An isoleucine on a loop of the target, with binder side chains gathered around it, was the landmark of this site. The target was a RelE/ParE family toxin of a type II toxin-antitoxin system, from the Terrabacteria group, and the starting design was a 64-residue minibinder. All structures and binding outcomes here were computed, and none was measured.

Target sequence: MQRMTDDDHPQPWTVEAWEDSNGRSPFEKWYLKLHENDQAVVDATIEHVLRPLGMDICETEWGKALGEGLYELRIRASLNAILNRGASEDEQVSITGGDKAVLLRIFCTFHGQRVVLLFQGYDKGKDPSHKRQQSEIKKARKHLNAWRKEK

Starting binder: SVIKGLQDFYAEMGRPPITPQDVRIFWRFLRSRGVDPALNIASEDDFRAFLPHLAEVKARLARQ

Co-folded model of the target and the binder:
């Protein structure tokens, strides 16, 4: 018989932001430039989706494997929609200004003991072009390669 | 959820409606207290301690 895992009380994944050789985090730089509602959406997605699911986001609409260890966290929701996922009608929240839909992409990899490493994000709602998306994927792959060489 | 708890606590205290900024500050506050927001557990002490913290943060931002 296969041994049961400890999924009954799963530990949330640890989320870290990658830093380049100068100690700069492209993800944090991008995050700090977001409007506060969009920052809240990112935080809510991390706490309610990414940390509970980790790599399993790829079995949902929230995640996509881009190949060779690169992954995309896909945010297509409002703050209230994220916070109310799975909530019964009488447990709904209504954050003022939190119904604005946000379209963001965050690139990451998974490693170690349940660690998610964030490389950078981009606002697909502001620039939905395929060219921009491919440019951001290419940038994320360079960051992933740089991280792997740092050891 | 802890955000539902915070919203209810705001209503109980007669505060204005919760904002996205409040939510962001609350999660960071929980982490600073060793409380993991992803476990979705907060105590009444956490909610009560949050109010003076929130006031300090908002006062600092208003000076900018």
């Amino acid at each position: 018989m296969q041994r049961m895992t400890d999924d009954d009380h799963p530990q949330p994944w640890t989320v870290e932001a990658w830093e380049d050789s100068n100690g700069r985090s492209p993800f944090e730089k991008w995050y700090l430039k977001l409007h506060e509602n969009d920052q809240a959406v990112v935080d809510a997605t991390i706490e309610h989706v990414l940390r509970p699911l980790g790599m399993d986001i790829c079995e949902t609409e929230w995640g996509k494997a881009l190949g060779e260890g690169l992954y995309e966290l896909r945010i297509r929701a409002s703050l209230n929609a994220i916070l109310n996922r799975g909530a019964s009608e009488d447990e709904q929240v209504s954050i003022t200004g939190g119904d604005k839909a946000v379209l963001l992409r965050i690139f990451c990899t998974f490693h170690g003991q349940r660690v998610v490493l964030l490389f950078q994000g981009y606002d697909k709602g502001k620039d939905p072009s395929h060219k921009r998306q491919q440019s951001e994927i290419k940038k994320a792959r360079k960051h992933l390669n740089a991280w792997r060489k740092e050891k | 959820s802890v955000i539902k708890g915070l919203q209810d606590f705001y209503a109980e205290m007669g505060r204005p409606p919760i904002t996205p900024q409040d939510v962001r500050i609350f999660w960071r506050f929980l982490r600073s207290r060793g409380v993991d927001p992803a476990l979705n557990i907060a105590s009444e002490d956490d909610f009560r301690a949050f109010l003076p913290h929130l006031a300090e943060v908002k006062a600092r931002l208003a000076r900018q």

That isoleucine, target I95, lay against binder I18, P20 and V23. The binder's first helix met the same target loop through K4 and Q7, while its second laid R24, W27, R28 and R31 along a largely acidic helical surface. A binder loop, D36 to L39, reached target P12, E47 and R51. Each mutant was made from the best design so far, called the parent, and compared with it.

Q7Y/I18S/V23L/P37E ranked far worse than the starting design. In the parent, binder Q7, I18 and V23 all touched the target loop from V93 to T96, and binder P37 rested on target E47. The mutant could not be placed reliably on the target. Serine may have offered too little nonpolar surface to target I95, and glutamate may have been repelled by E47, but the swaps' effects could not be separated.

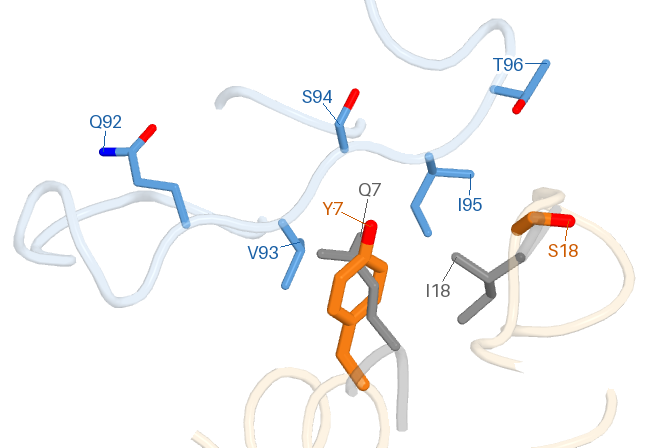
I18S and Q7Y beside target Q92 to T96, with old side chains in gray, new ones in orange and target residues in blue. The close-ups each come from a single predicted structure, whose polar contacts are dashed; the text follows the consensus of the predictions, so the two can differ.

Q7K, in the first helix, lowered predicted affinity. Like glutamine, lysine lay against target V93 and hydrogen bonded to the backbone of target S94. The difference appeared nearby, where binder I18 lost its backbone hydrogen bond with target T96, suggesting that lysine disturbed the fit along this loop.

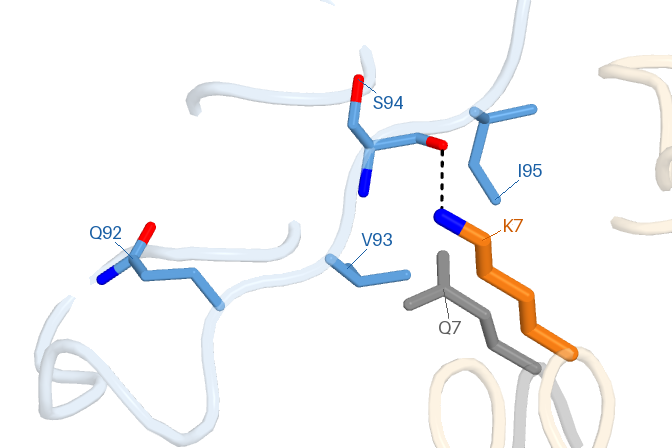
Q7K beside target Q92, V93, S94 and I95.

With K4I/Q7A/Q21L/R28S, predicted affinity was far lower. Binder K4 had touched target E91 and V93, Q7 had bonded to the target backbone, and Q21 had met target E36. Binder R28 had supplied a hydrogen bond to target Y31 and a salt bridge to D43. No dependable binding position emerged for the mutant. Removing positive charges opposite an acidic surface was a plausible cause, though no single swap could be blamed.

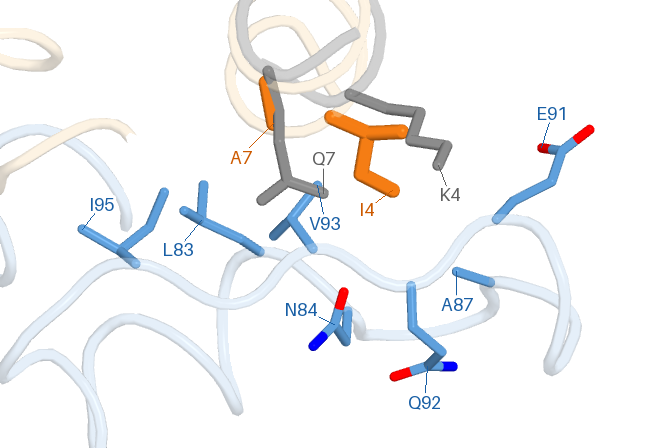
K4I and Q7A laid onto the parent's pose, near target L83, E91, V93 and I95.

The loop swap I18P ranked about level with the parent. Proline preserved both the contact with target I95 and the backbone hydrogen bond with T96, and binder I3 now reached I95 too. Since proline has no backbone NH, the bond presumably used its carbonyl, while its ring stood in for the nonpolar isoleucine. The swap was not kept.

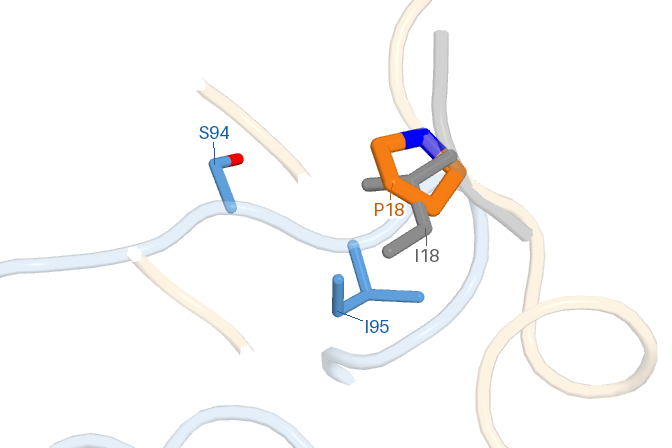
I18P beside target S94 and I95.

D36W ranked far worse. The binder's loop aspartate had formed a salt bridge with target R51 while sitting close to the like charge of target E47. Tryptophan removed that charge and added a bulky ring, and the resulting complex was too uncertain to read. The salt bridge may have outweighed the repulsion, or the ring may not have fitted.

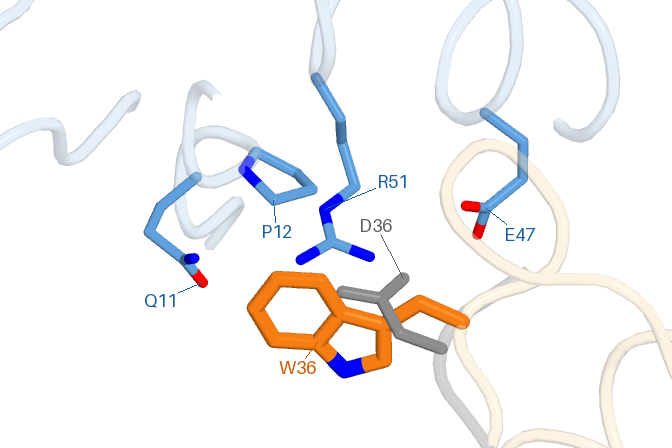
D36W laid onto the parent's pose, near target Q11, P12, E47 and R51.

Predicted affinity for K4L/Q7K/P20A/R28S was lower than the parent's. Binder L4 still met target E91 and V93, and binder K7 stayed on V93 while bonding to the backbone of target Q92 instead of S94. In the second helix, A20 only grazed target L79 and I95, where proline had packed, and S28 gave up the arginine's bonds to target Y31 and D43. Those losses may have mattered, but Q7K had already ranked worse alone.

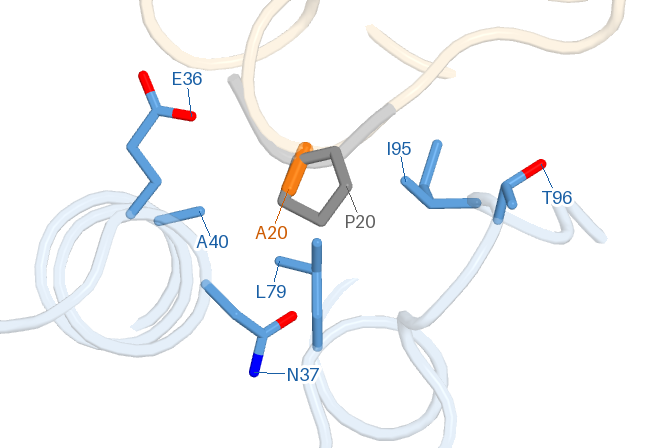
P20A among target E36, N37, A40, L79, I95 and T96.

L39D ranked worse. The binder's loop leucine had rested on target P12, whereas aspartate found no lasting partner, and neighbouring binder A38 lost contact with target R51. A proline ring offers a nonpolar surface, which probably suited leucine better than a short, charged side chain.

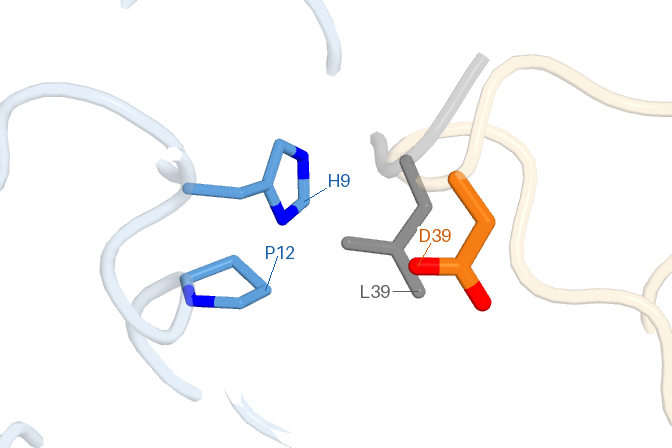
L39D near target H9 and P12.

V23E, in the second helix, brought a large drop in predicted affinity. Valine had sat against target I95, and with glutamate the binder had no clear placement. The likely cost was pressing a carboxylate against a hydrophobic side chain, where it would shed water without gaining a partner.

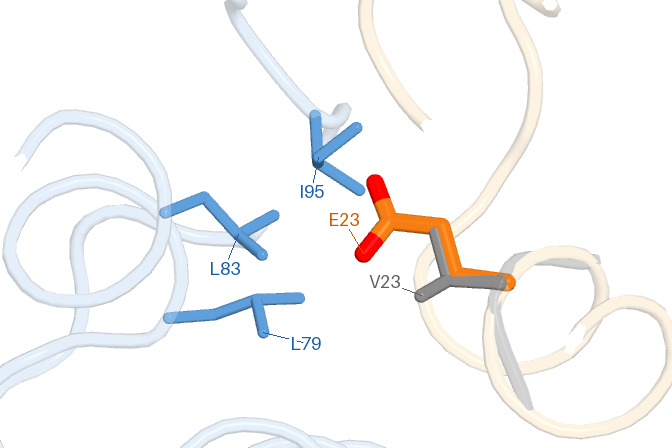
V23E laid onto the parent's pose, facing target L79, L83 and I95.

Q7T left the ranking essentially unchanged and was not carried forward. Threonine only brushed target V93 and I95, and it lacked glutamine's hydrogen bond to the backbone of target S94. That bond therefore seemed dispensable in this parent, at least with a small replacement.

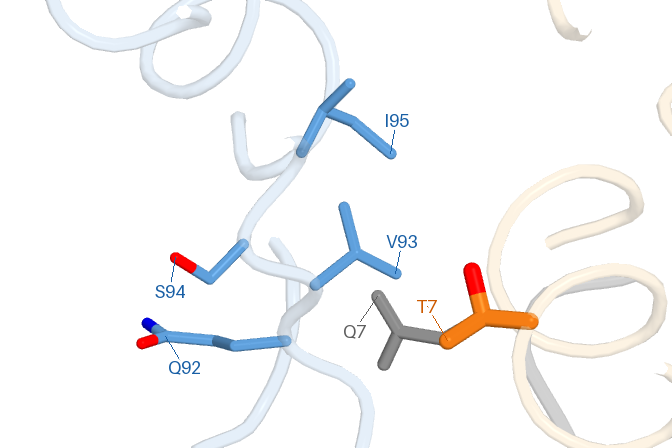
Q7T beside the target loop from Q92 to I95.

A38D ranked far below the parent. The binder's loop alanine had been tucked against target P12 and R51. Although aspartate could in principle pair with that arginine, the mutant gave no trustworthy pose. The space may have been too tight for more than a methyl group, and nearby target E47 may have repelled another acid.

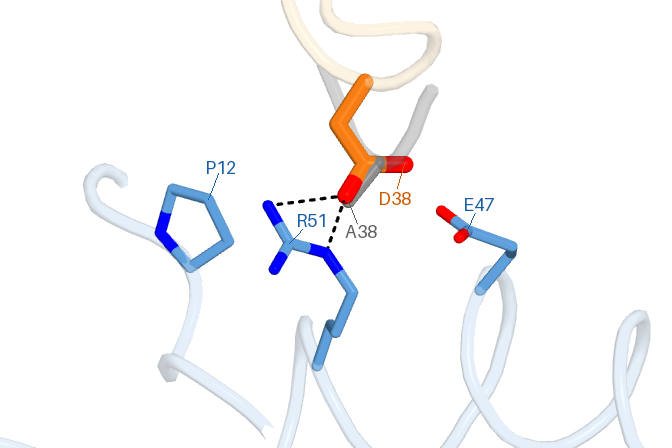
A38D with target P12, E47 and R51.

For Q7M, predicted affinity was lower. Methionine lay on target V93 and I95 but could not reproduce glutamine's bond to the S94 backbone. Elsewhere, binder I18 lost its bond with target T96, binder R24 its salt bridge with target D43, and binder A38 its contact with target R51. The added nonpolar contact apparently came with a looser fit across the site.

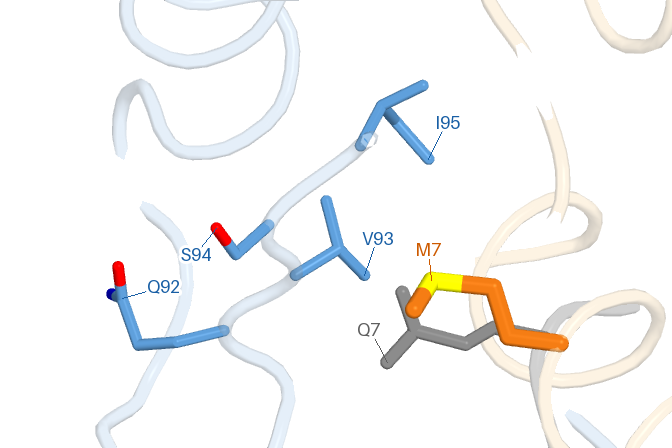
Q7M next to target Q92, V93, S94 and I95.

I18L ranked better and became the parent. Leucine kept the contact with target I95 and the backbone pairing with T96, and its backbone made a further hydrogen bond to T96. Binder I3 also reached target V93, and binder Q7 gained a bond to the backbone of target Q92. Moving the side chain's branch point away from the backbone may have let the binder and target loops settle together more closely.

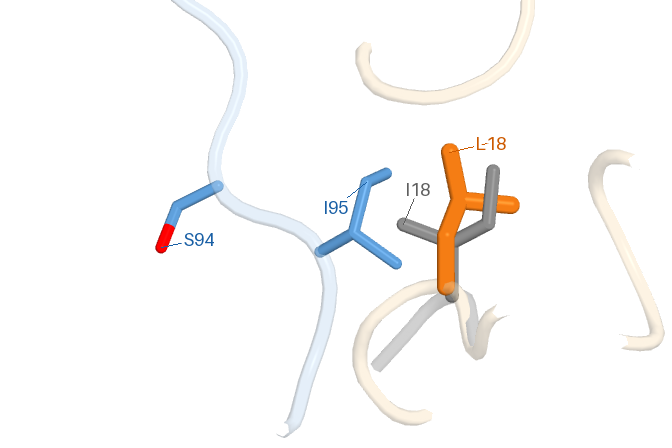
I18L beside target S94 and I95.

R24S, in the second helix, raised predicted affinity and was carried forward with I18L. Arginine had hydrogen bonded to target Y31 and Q39, lain against Q39 and A40, and formed a salt bridge with D43. Serine made only a hydrogen bond to D43. Meanwhile the backbone of binder A38 gained a bond to target E47, and binder I3 left target V93. These contacts did not readily explain the improvement.

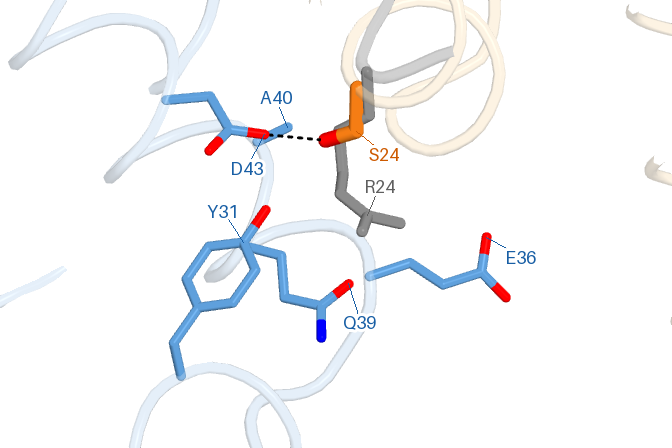
R24S among target Y31, E36, Q39, A40 and D43.

W27F made little difference to predicted affinity, so the parent kept tryptophan. Phenylalanine covered the same target residues, D43, A44, E47 and L83, and added H48. Binder I3, P20 and V23 picked up contacts with target V93, E36 and A40 respectively, while binder Q7 lost its hold on the target loop. Either aromatic ring seemed to suit this helical surface, with gains and losses elsewhere perhaps cancelling.

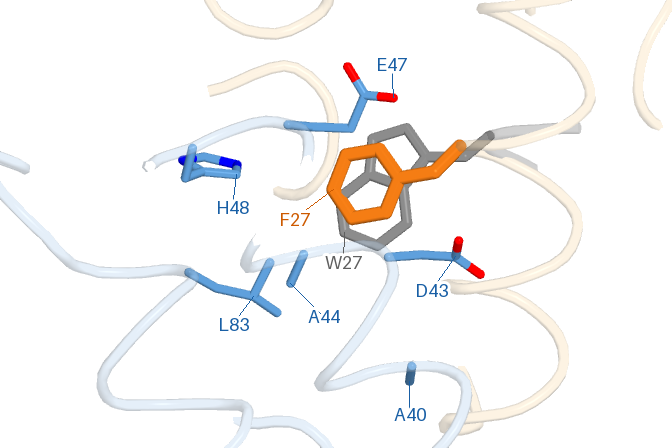
W27F against target A40, D43, A44, E47, H48 and L83.

V2E/F9Y/P20A/S24R ranked better, and all four swaps passed into the new parent. In the first helix, E2 hydrogen bonded to target H48, where valine had made no stable contact, and Y9 stayed off the target as phenylalanine had. Binder A20 only skimmed the surface around target N37, L79 and I95, on which proline had rested. The restored R24 recovered its earlier contacts and added a salt bridge with target E36. Binder I3 returned to target V93, although binder W27 and A38 lost their contacts with target E47, and binder R28 its bond to target Y31. The new bonds to H48 and E36 may have helped, but serine had earlier outranked arginine at position 24, and no swap could be credited alone.

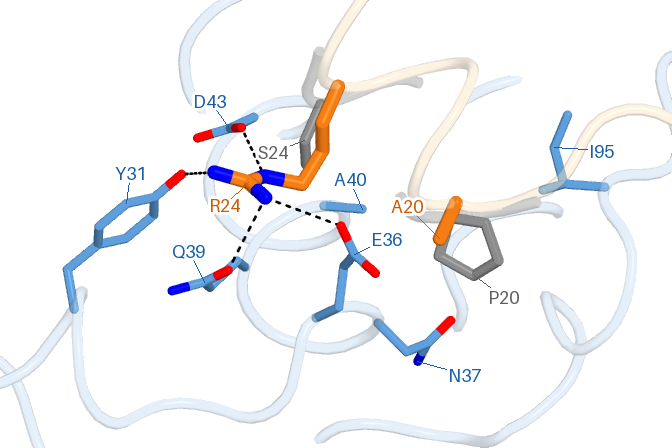
S24R and P20A with target Y31, E36, N37, Q39, A40, D43 and I95.

Q7K, made on this parent, gave far lower predicted affinity. Glutamine had bonded to the backbone of both target Q92 and S94, whereas lysine retained only the contact with V93. Binder R28 gained bonds to target Y31 and D43, evidently without making up the difference. The penalty was larger than in the starting design, perhaps because lysine now failed to bond to the loop at all.

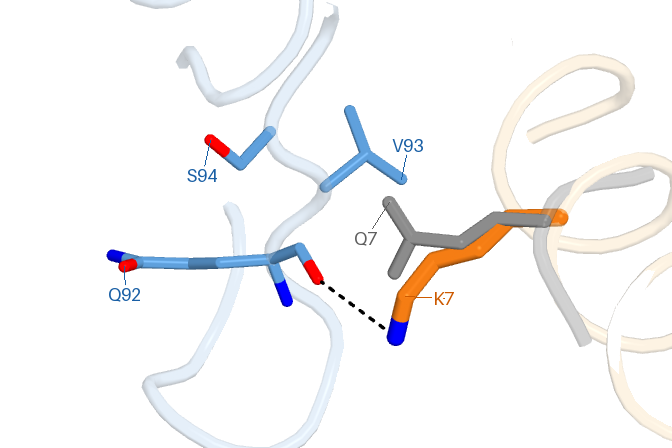
Q7K beside target Q92, V93 and S94.

I3E, in the first helix, ranked far worse. Isoleucine had lain against target L83 and V93. Glutamate kept L83, left V93 and hydrogen bonded to target H48, and the binder shifted on the target. Binder E2 lost its own bond to H48, binder Q7 its bond to target Q92, and binder R24 its bond to target Y31. The acid probably fitted the nonpolar patch poorly and displaced the helix by taking its neighbour's partner.

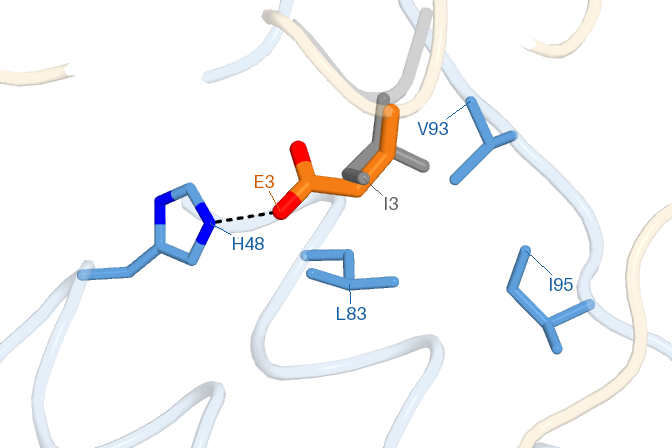
I3E with target H48, L83, V93 and I95.

The best design overall carried V2E/F9Y/I18L/P20A, with arginine back at position 24. It ranked far better than the start, and its interface was predicted with confidence.

Final binder: SEIKGLQDYYAEMGRPPLTAQDVRIFWRFLRSRGVDPALNIASEDDFRAFLPHLAEVKARLARQ

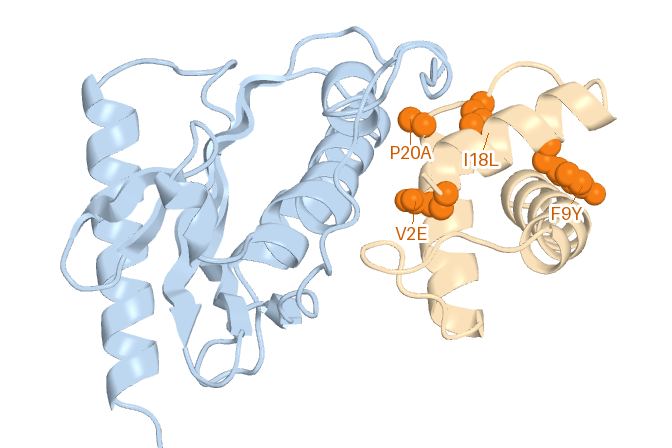
The whole final complex, with the target in pale blue, the binder in pale orange and side chains that differ from the start as orange spheres.

Taken together, the predictions favored nonpolar side chains against target L83, V93 and I95: isoleucine at binder position 3, valine at 23, and leucine at 18, where the backbone paired with target T96. At binder position 7 they favored glutamine, which bonded to the target loop's backbone, over lysine or methionine, although threonine matched it in the starting design. Along the target's helical surface, binder position 27 accepted either tryptophan or phenylalanine. Position 24 took a hydrogen bond donor facing target D43, with serine preferred in the direct comparison and arginine present in the best combination, alongside binder E2 at target H48. Near target P12 and R51, the predictions favored keeping the binder's acidic D36, small A38 and nonpolar L39. The clearest things to avoid were a bulky aromatic at binder position 36 and an acid at 3, 23, 38 or 39.